Q: The target is a Cache domain protein from Leptospira, possibly just one domain of it, and the binder is a 79-residue minibinder.

Target sequence: MDLQLYVVDERGIVIYDSEGIRKGLDYSKKNDVYLTLQGKYGARSSPLTISESDKGLFIAAPIRKNGKIIGAVTVIKPKKV

Starting design: EEYYEEEDKPASSALRRIARVREEAGGRSVLVPISYGGLRVFVLTVELPDGRFLLLIVVIDDDEPDRARLIRLTAPFPQ

In silico complex, binder last:
């Protein structure tokens, strides 16, 4: 099973990235992050790359402390065409 | 400091591990089950005493329902 993941903080800034290349980037406007940080369902199917030859499933869950969302984790499953 | 491990294991074993950690953590944990696009994903977050979070994530692909990827990650969050 080929998986990636990233973790964002409350601002949508990547604080952990399984691929080691996304840490520090602002992901606050990506739908999986944007929706999940608002307490909404953040699962989506989206292109993995600009070429759009491969797609992936992006599945995000909130991380809560004392009921407050303080971040999110997104799991990515690439799908081969 | 970040800590990251992953392993492939039987789905039943991965789910028992999630259940055991949730029981041991009690009120310090939140389990979010998500199904989308043929994946079942279980995200368990546990607040650790030092302010870091343990993330225990099980991913089961419906194409291989007896197998799972178990991911274990600890991460600090900005205060």
């Amino acid at each position: 099973m080929d998986l990636q993941l990233y973790v964002v903080d409350e601002r949508g800034i990547v604080i952990y990235d399984s691929e080691g290349i996304r840490k520090g980037l602002d992901y606050s406007k990506k739908n999986d992050v944007y929706l999940t940080l608002q307490g909404k369902y953040g699962a989506r199917s989206s292109p993995l790359t600009i070429s759009e030859s491969d797609k992936g499933l992006f599945i995000a869950a909130p991380i809560r402390k004392n009921g407050k969302i303080i971040g999110a984790v997104t799991v990515i499953k690439p799908k081969k065409v | 400091e970040e800590y990251y491990e992953e392993e492939d294991k039987p789905a039943s074993s991965a789910l028992r591990r999630i259940a055991r950690v949730r029981e041991e953590a009690g009120g310090r944990s939140v389990l979010v089950p998500i199904s989308y696009g043929g994946l079942r994903v279980f995200v368990l977050t546990v607040e650790l005493p030092d302010g870091r979070f343990l993330l225990l994530i099980v991913v089961i692909d419906d194409d291989e329902p007896d197998r799972a990827r178990l991911i274990r990650l600890t991460a600090p969050f900005p205060q």

How does this design sit on the target?

A: Every structure and outcome here is a computed prediction of how good the interface is, with no experiment behind it. The binder lays its strands across a largely hydrophobic face of the target's sheet, including target L57, I59, A61 and I63. Binder Y36 lies among target Y41, A43, R44, L57 and I59 and hydrogen bonds to the backbone of target S45. Binder F53 and F77 meet target I63 and I70, while binder E47 and D61 form salt bridges with target K65 and K77, respectively.

Q: Each mutant is made from the best design so far, the baseline, and compared with it. What does the binder replacement I60->L do?

A: It ranks lower. Neither side chain at this strand 4 position keeps contact with the target. Elsewhere, binder D63 gains a salt bridge with target K77, but some packing is lost, including binder F53 against target I63. The effect may be indirect, and the contacts leave its cause unclear.

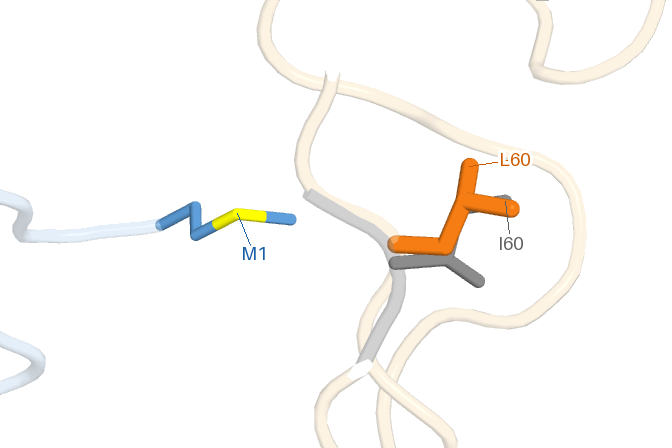
I60->L near target M1, with the old side chain gray, the new one orange and the target's residue blue. Dashes in these pictures mark polar contacts in a single prediction; a bond that most other predictions lack is treated as absent in the text.

Q: What about D61->A with R69->Y?

A: That mutant ranks far lower. Alanine in strand 4 removes the salt bridge with target K77. In strand 5, arginine lies against target M1 and L3 and hydrogen bonds to the M1 backbone, whereas tyrosine keeps only L3. Either lost polar link could matter, but the pair does not separate them.

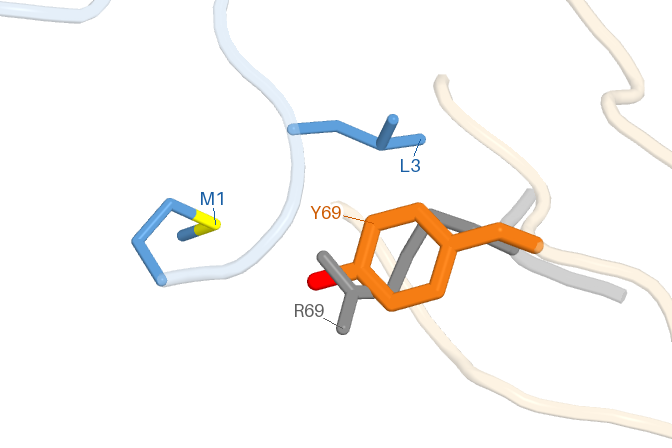
R69->Y beside target M1 and L3.

Q: How does I34->V fare?

A: It ranks higher and becomes the baseline. Isoleucine in strand 2 touches target Y41, I59 and A61, and valine, one carbon smaller, keeps just I59. Binder V43 gains target V73, while binder V41 and I57 lose target I59 and V75. Added contact does not explain the gain, though a smaller branched side chain may let the sheets settle together more easily.

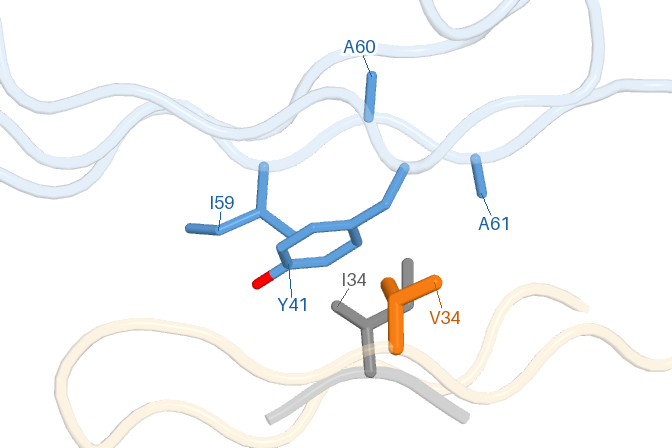
I34->V among target Y41, I59, A60 and A61.

Q: With V34 in place, what comes of V32->Y and F53->K?

A: The pair ranks far lower, and the binder can no longer be placed reliably. In the baseline, V32 in strand 2 rests on target A61 and P62, and F53 in strand 4 on target K65 and I70. Lysine would trade an aromatic surface for a positive charge beside target K65. That is a plausible cause, although this mutant cannot apportion blame.

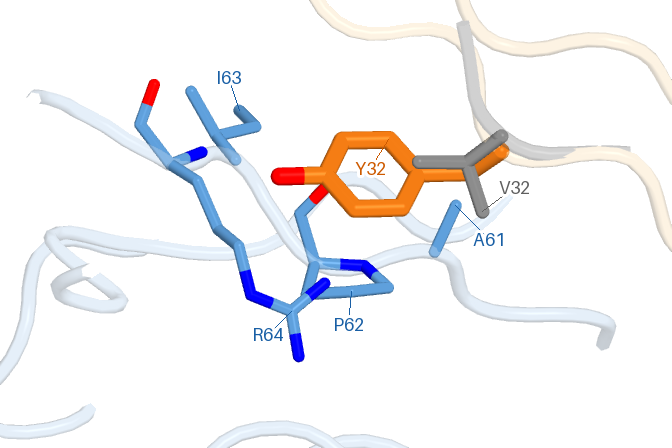
V32->Y laid onto the earlier design's pose, near target A61, P62, I63 and R64.

Q: And R69->W alone?

A: It ranks far lower. Tryptophan still touches target M1 and L3, but the hydrogen bond to the M1 backbone disappears, and binder V59 loses M1 too. Since the earlier tyrosine also lacks that bond, this site seems to prefer arginine's flexible, charged donor to an aromatic ring.

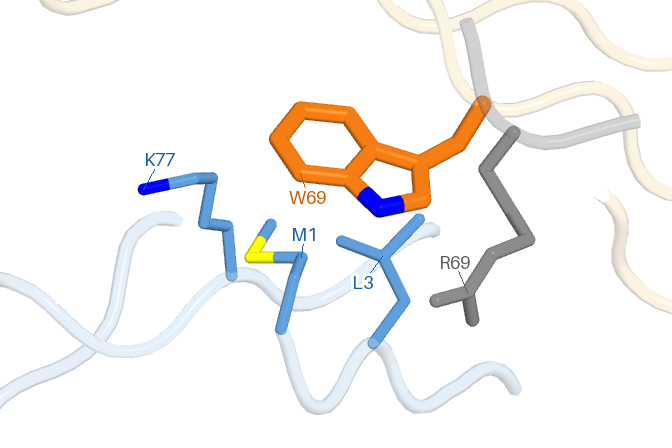
R69->W with target M1, L3 and K77.

Q: What happens with V32->I and T45->E?

A: Together they rank far lower. Isoleucine keeps valine's contacts with target A61 and P62. Glutamate in strand 3 stays against target I63 and adds a hydrogen bond to the backbone of target R64. However, binder S35 and Y36 lose their hydrogen bonds to target Y41 and S45. Fitting a charge beside hydrophobic I63 may shift the binder, though the larger residue at 32 could contribute.

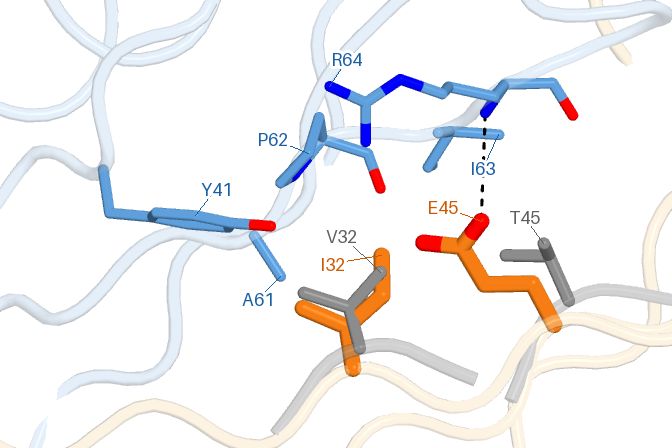
V32->I and T45->E with target Y41, A61, P62, I63 and R64.

Q: Where does Y36->K with L39->Y rank?

A: Far lower than the baseline. Lysine in strand 2 gives up tyrosine's contacts with target A43, R44, S45 and L57, bonding instead to the backbone of target G42 and A60. In strand 3, the new tyrosine loses leucine's contact with target L57 and reaches target L3 and V75. Binder S35 also loses its backbone bond. The new contacts apparently cannot make up for the old fit, but neither replacement is isolated.

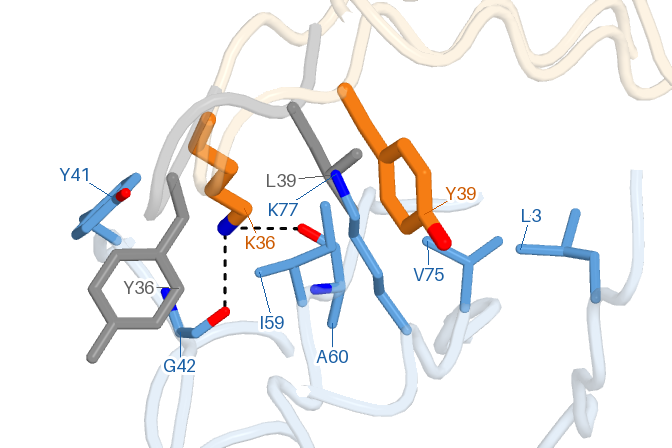
Y36->K and L39->Y amid target L3, Y41, G42, I59, A60, V75 and K77.

Q: How about V30->D plus Y36->H?

A: This also ranks far lower. Aspartate in strand 2 touches target R64, where valine has no lasting contact. Histidine hydrogen bonds to target Y41 and keeps target A43 and I59, but loses R44, L57 and the S45 backbone. Its smaller, more polar ring may fill the site poorly, though the aspartate cannot be ruled out.

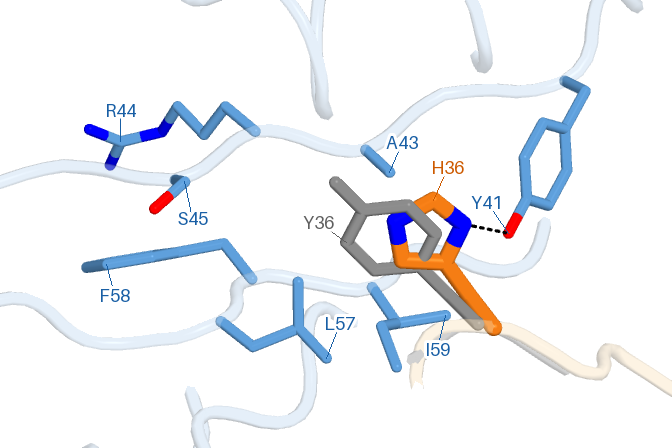
Y36->H surrounded by target Y41, A43, R44, S45, L57 and I59.

Q: What does R20->E do?

A: The ranking is about the same, so the baseline keeps R20. This position in helix 1 stays clear of the target with either side chain, which probably explains why reversing its charge matters so little.

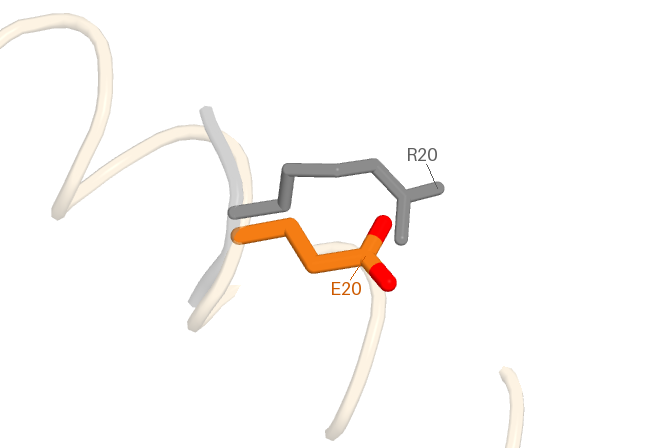
R20->E, with no target residue close enough to draw.

Q: And E47->K?

A: That mutant ranks far lower and has no dependable predicted placement. Glutamate in strand 3 lies against target K65 and forms a salt bridge with it. Lysine would turn that attraction into repulsion, and since it is the only replacement, the charge pairing looks important.

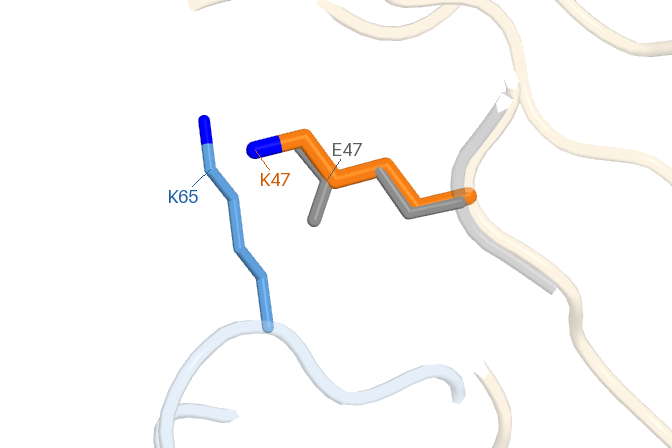
E47->K next to target K65.

Q: How does Y36->M turn out?

A: It ranks far lower, leaving the binder's position uncertain. Methionine is hydrophobic but flexible, and lacks the flat ring that tyrosine spreads across target Y41, A43, R44, L57 and I59. Hydrophobicity alone seems insufficient here.

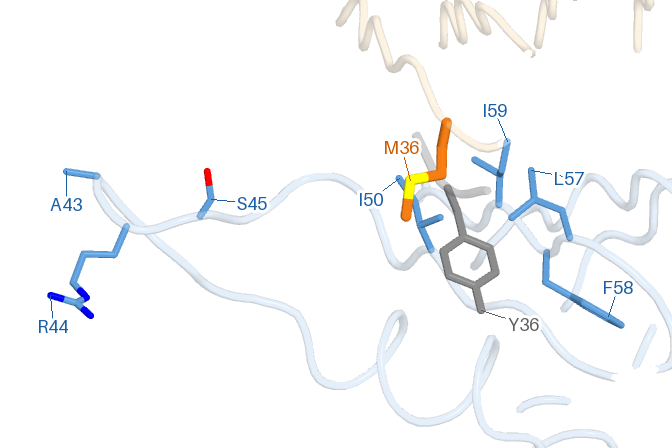
Y36->M with target A43, R44, S45, L57 and I59.

Q: What is the effect of S35->Y?

A: It ranks lower. This strand 2 residue bonds to target Y41 through its backbone, and tyrosine preserves that bond without adding a contact of its own. Some packing even appears elsewhere, such as binder V34 on target Y41, so the contacts do not account for the drop.

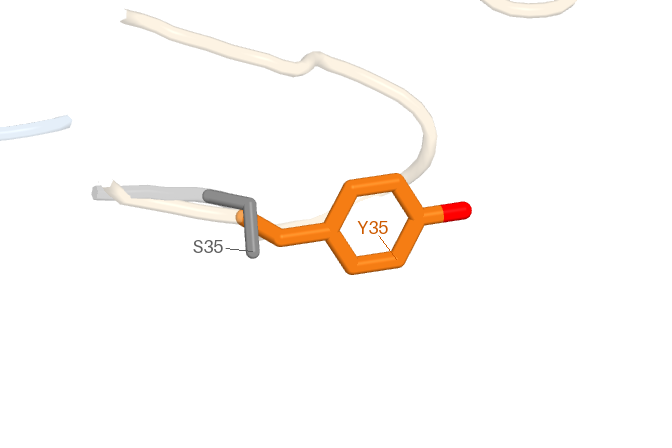
S35->Y, with no target residue near enough to show.

Q: What about V32->Y together with F77->I?

A: This mutant ranks higher, and both replacements join V34 in the baseline. Tyrosine covers target A61 and P62, as valine does. At loop position 77, isoleucine keeps target I15, I63 and I70 while giving up V7, D9 and G71. Binder Q79 gains target I70 and binder V34 gains target Y41, though binder V43 loses target V73. A smaller side chain may seat the tail better, but the credit cannot be divided. Since Y32 is acceptable here, F53->K becomes the likelier culprit in the earlier pair.

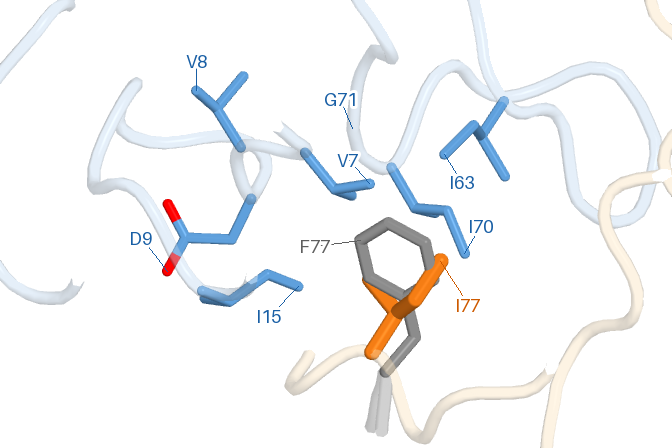
F77->I among target V7, D9, I15, I63, I70 and G71.

Q: From that baseline, how do V34->W and Q79->R do?

A: They rank far lower. Tryptophan touches target Y41 and I59 just as valine does, while arginine at the binder's end loses glutamine's contact with target I70. Binder T45 and P78 also part from target I63 and I15. Bulk at 34 may prop the sheets apart, which fits valine outranking isoleucine, but the tail replacement could matter as well.

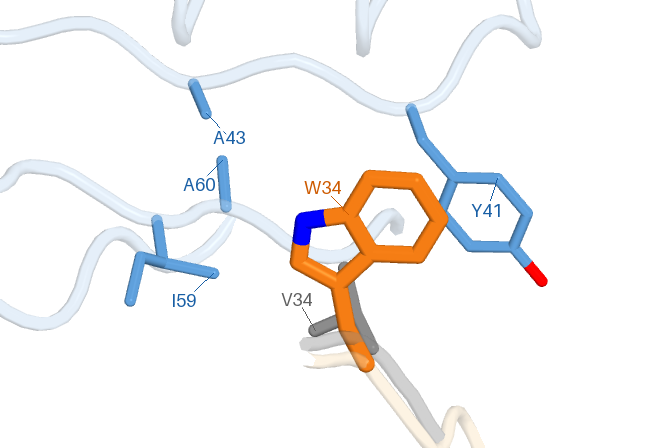
V34->W beside target Y41, A43, I59 and A60.

Q: What happens with Y36->F?

A: It ranks about level with the baseline, and Y36 stays. Without the hydroxyl there is no hydrogen bond to the backbone of target S45, yet the ring still sits among target A43, R44, L57 and I59 and also touches Y41 and S45. Set beside lysine, histidine and methionine, this suggests that the six-membered aromatic ring matters more than the bond.

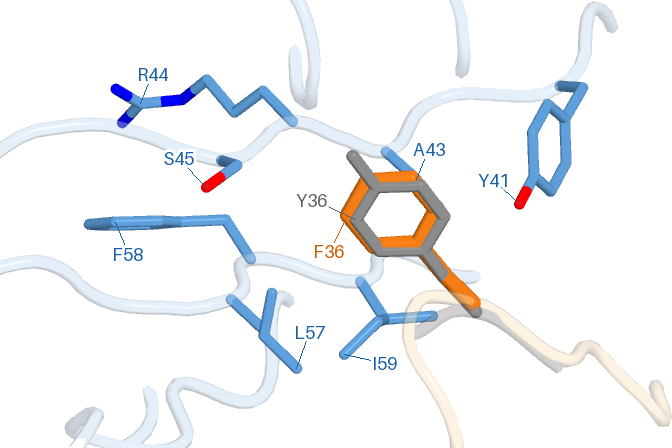
Y36->F among target Y41, A43, R44, S45, L57 and I59.

Q: And F53->W?

A: The ranking hardly moves, so F53 is retained. Both rings lie against target I63, K65 and I70, suggesting room for a larger aromatic. Binder E2 loses a salt bridge with target K23 and binder I77 loses target I70, at no evident net cost.

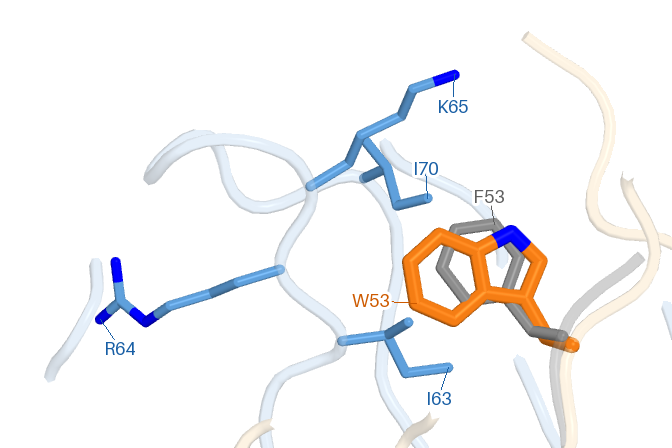
F53->W with target I63, R64, K65 and I70.

Q: How does E47->R with F53->K compare?

A: It ranks far lower, and no trustworthy arrangement of the complex emerges. The replacements remove the acid that pairs with target K65 and the ring that covers target I63, K65 and I70. Both put positive charge near that lysine, so repulsion is a reasonable inference, in line with E47->K, though their shares are unknown.

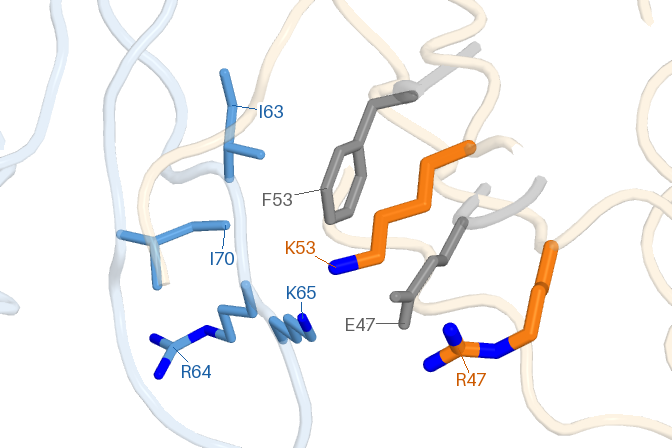
E47->R and F53->K near target I63, R64, K65 and I70.

Q: What does P33->T do?

A: The mutant ranks lower. Neither residue at this strand 2 position holds a contact with the target, though binder I77 loses target I70. Proline restricts the backbone and may help position binder Y32 and V34, but the contacts offer no direct explanation.

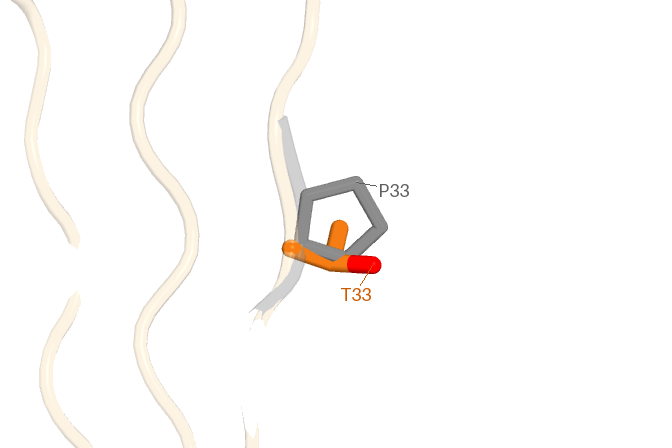
P33->T, with no target residue within drawing distance.

Q: Which design is best overall?

A: The one carrying I34->V, V32->Y and F77->I. It ranks higher than the start, and its interface is predicted with confidence.

Final design: EEYYEEEDKPASSALRRIARVREEAGGRSVLYPVSYGGLRVFVLTVELPDGRFLLLIVVIDDDEPDRARLIRLTAPIPQ

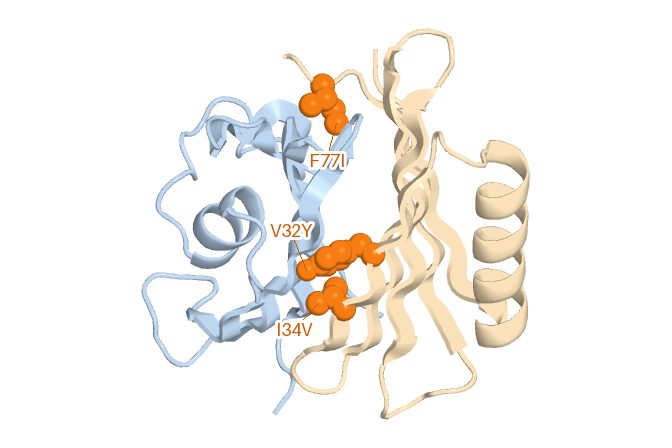
The whole final complex, with the target pale blue, the binder pale orange and the side chains that differ from the start as orange spheres.

Q: So what does this target want from a binder?

A: The predictions favor a hydrophobic sheet face bordered by well-matched polar contacts. Binder position 36 does best with tyrosine or phenylalanine against target A43, L57 and I59, and position 53 with phenylalanine or tryptophan over target I63, K65 and I70. Compact valine is preferred at 34, and Y32 with I77 is favored as a pair. Around that core, the better designs keep binder E47 opposite target K65 and binder R69 at the backbone of target M1. They also keep binder D61 opposite target K77, although its separate contribution is unknown.

The predictions argue against positive charge facing target K65, aromatic rings at binder 69, losing the six-membered ring at 36 and, less certainly, bulk at 34 or an acid at 45. They also favor keeping binder P33, S35 and I60, since a side chain can affect the modelled interface without touching the target.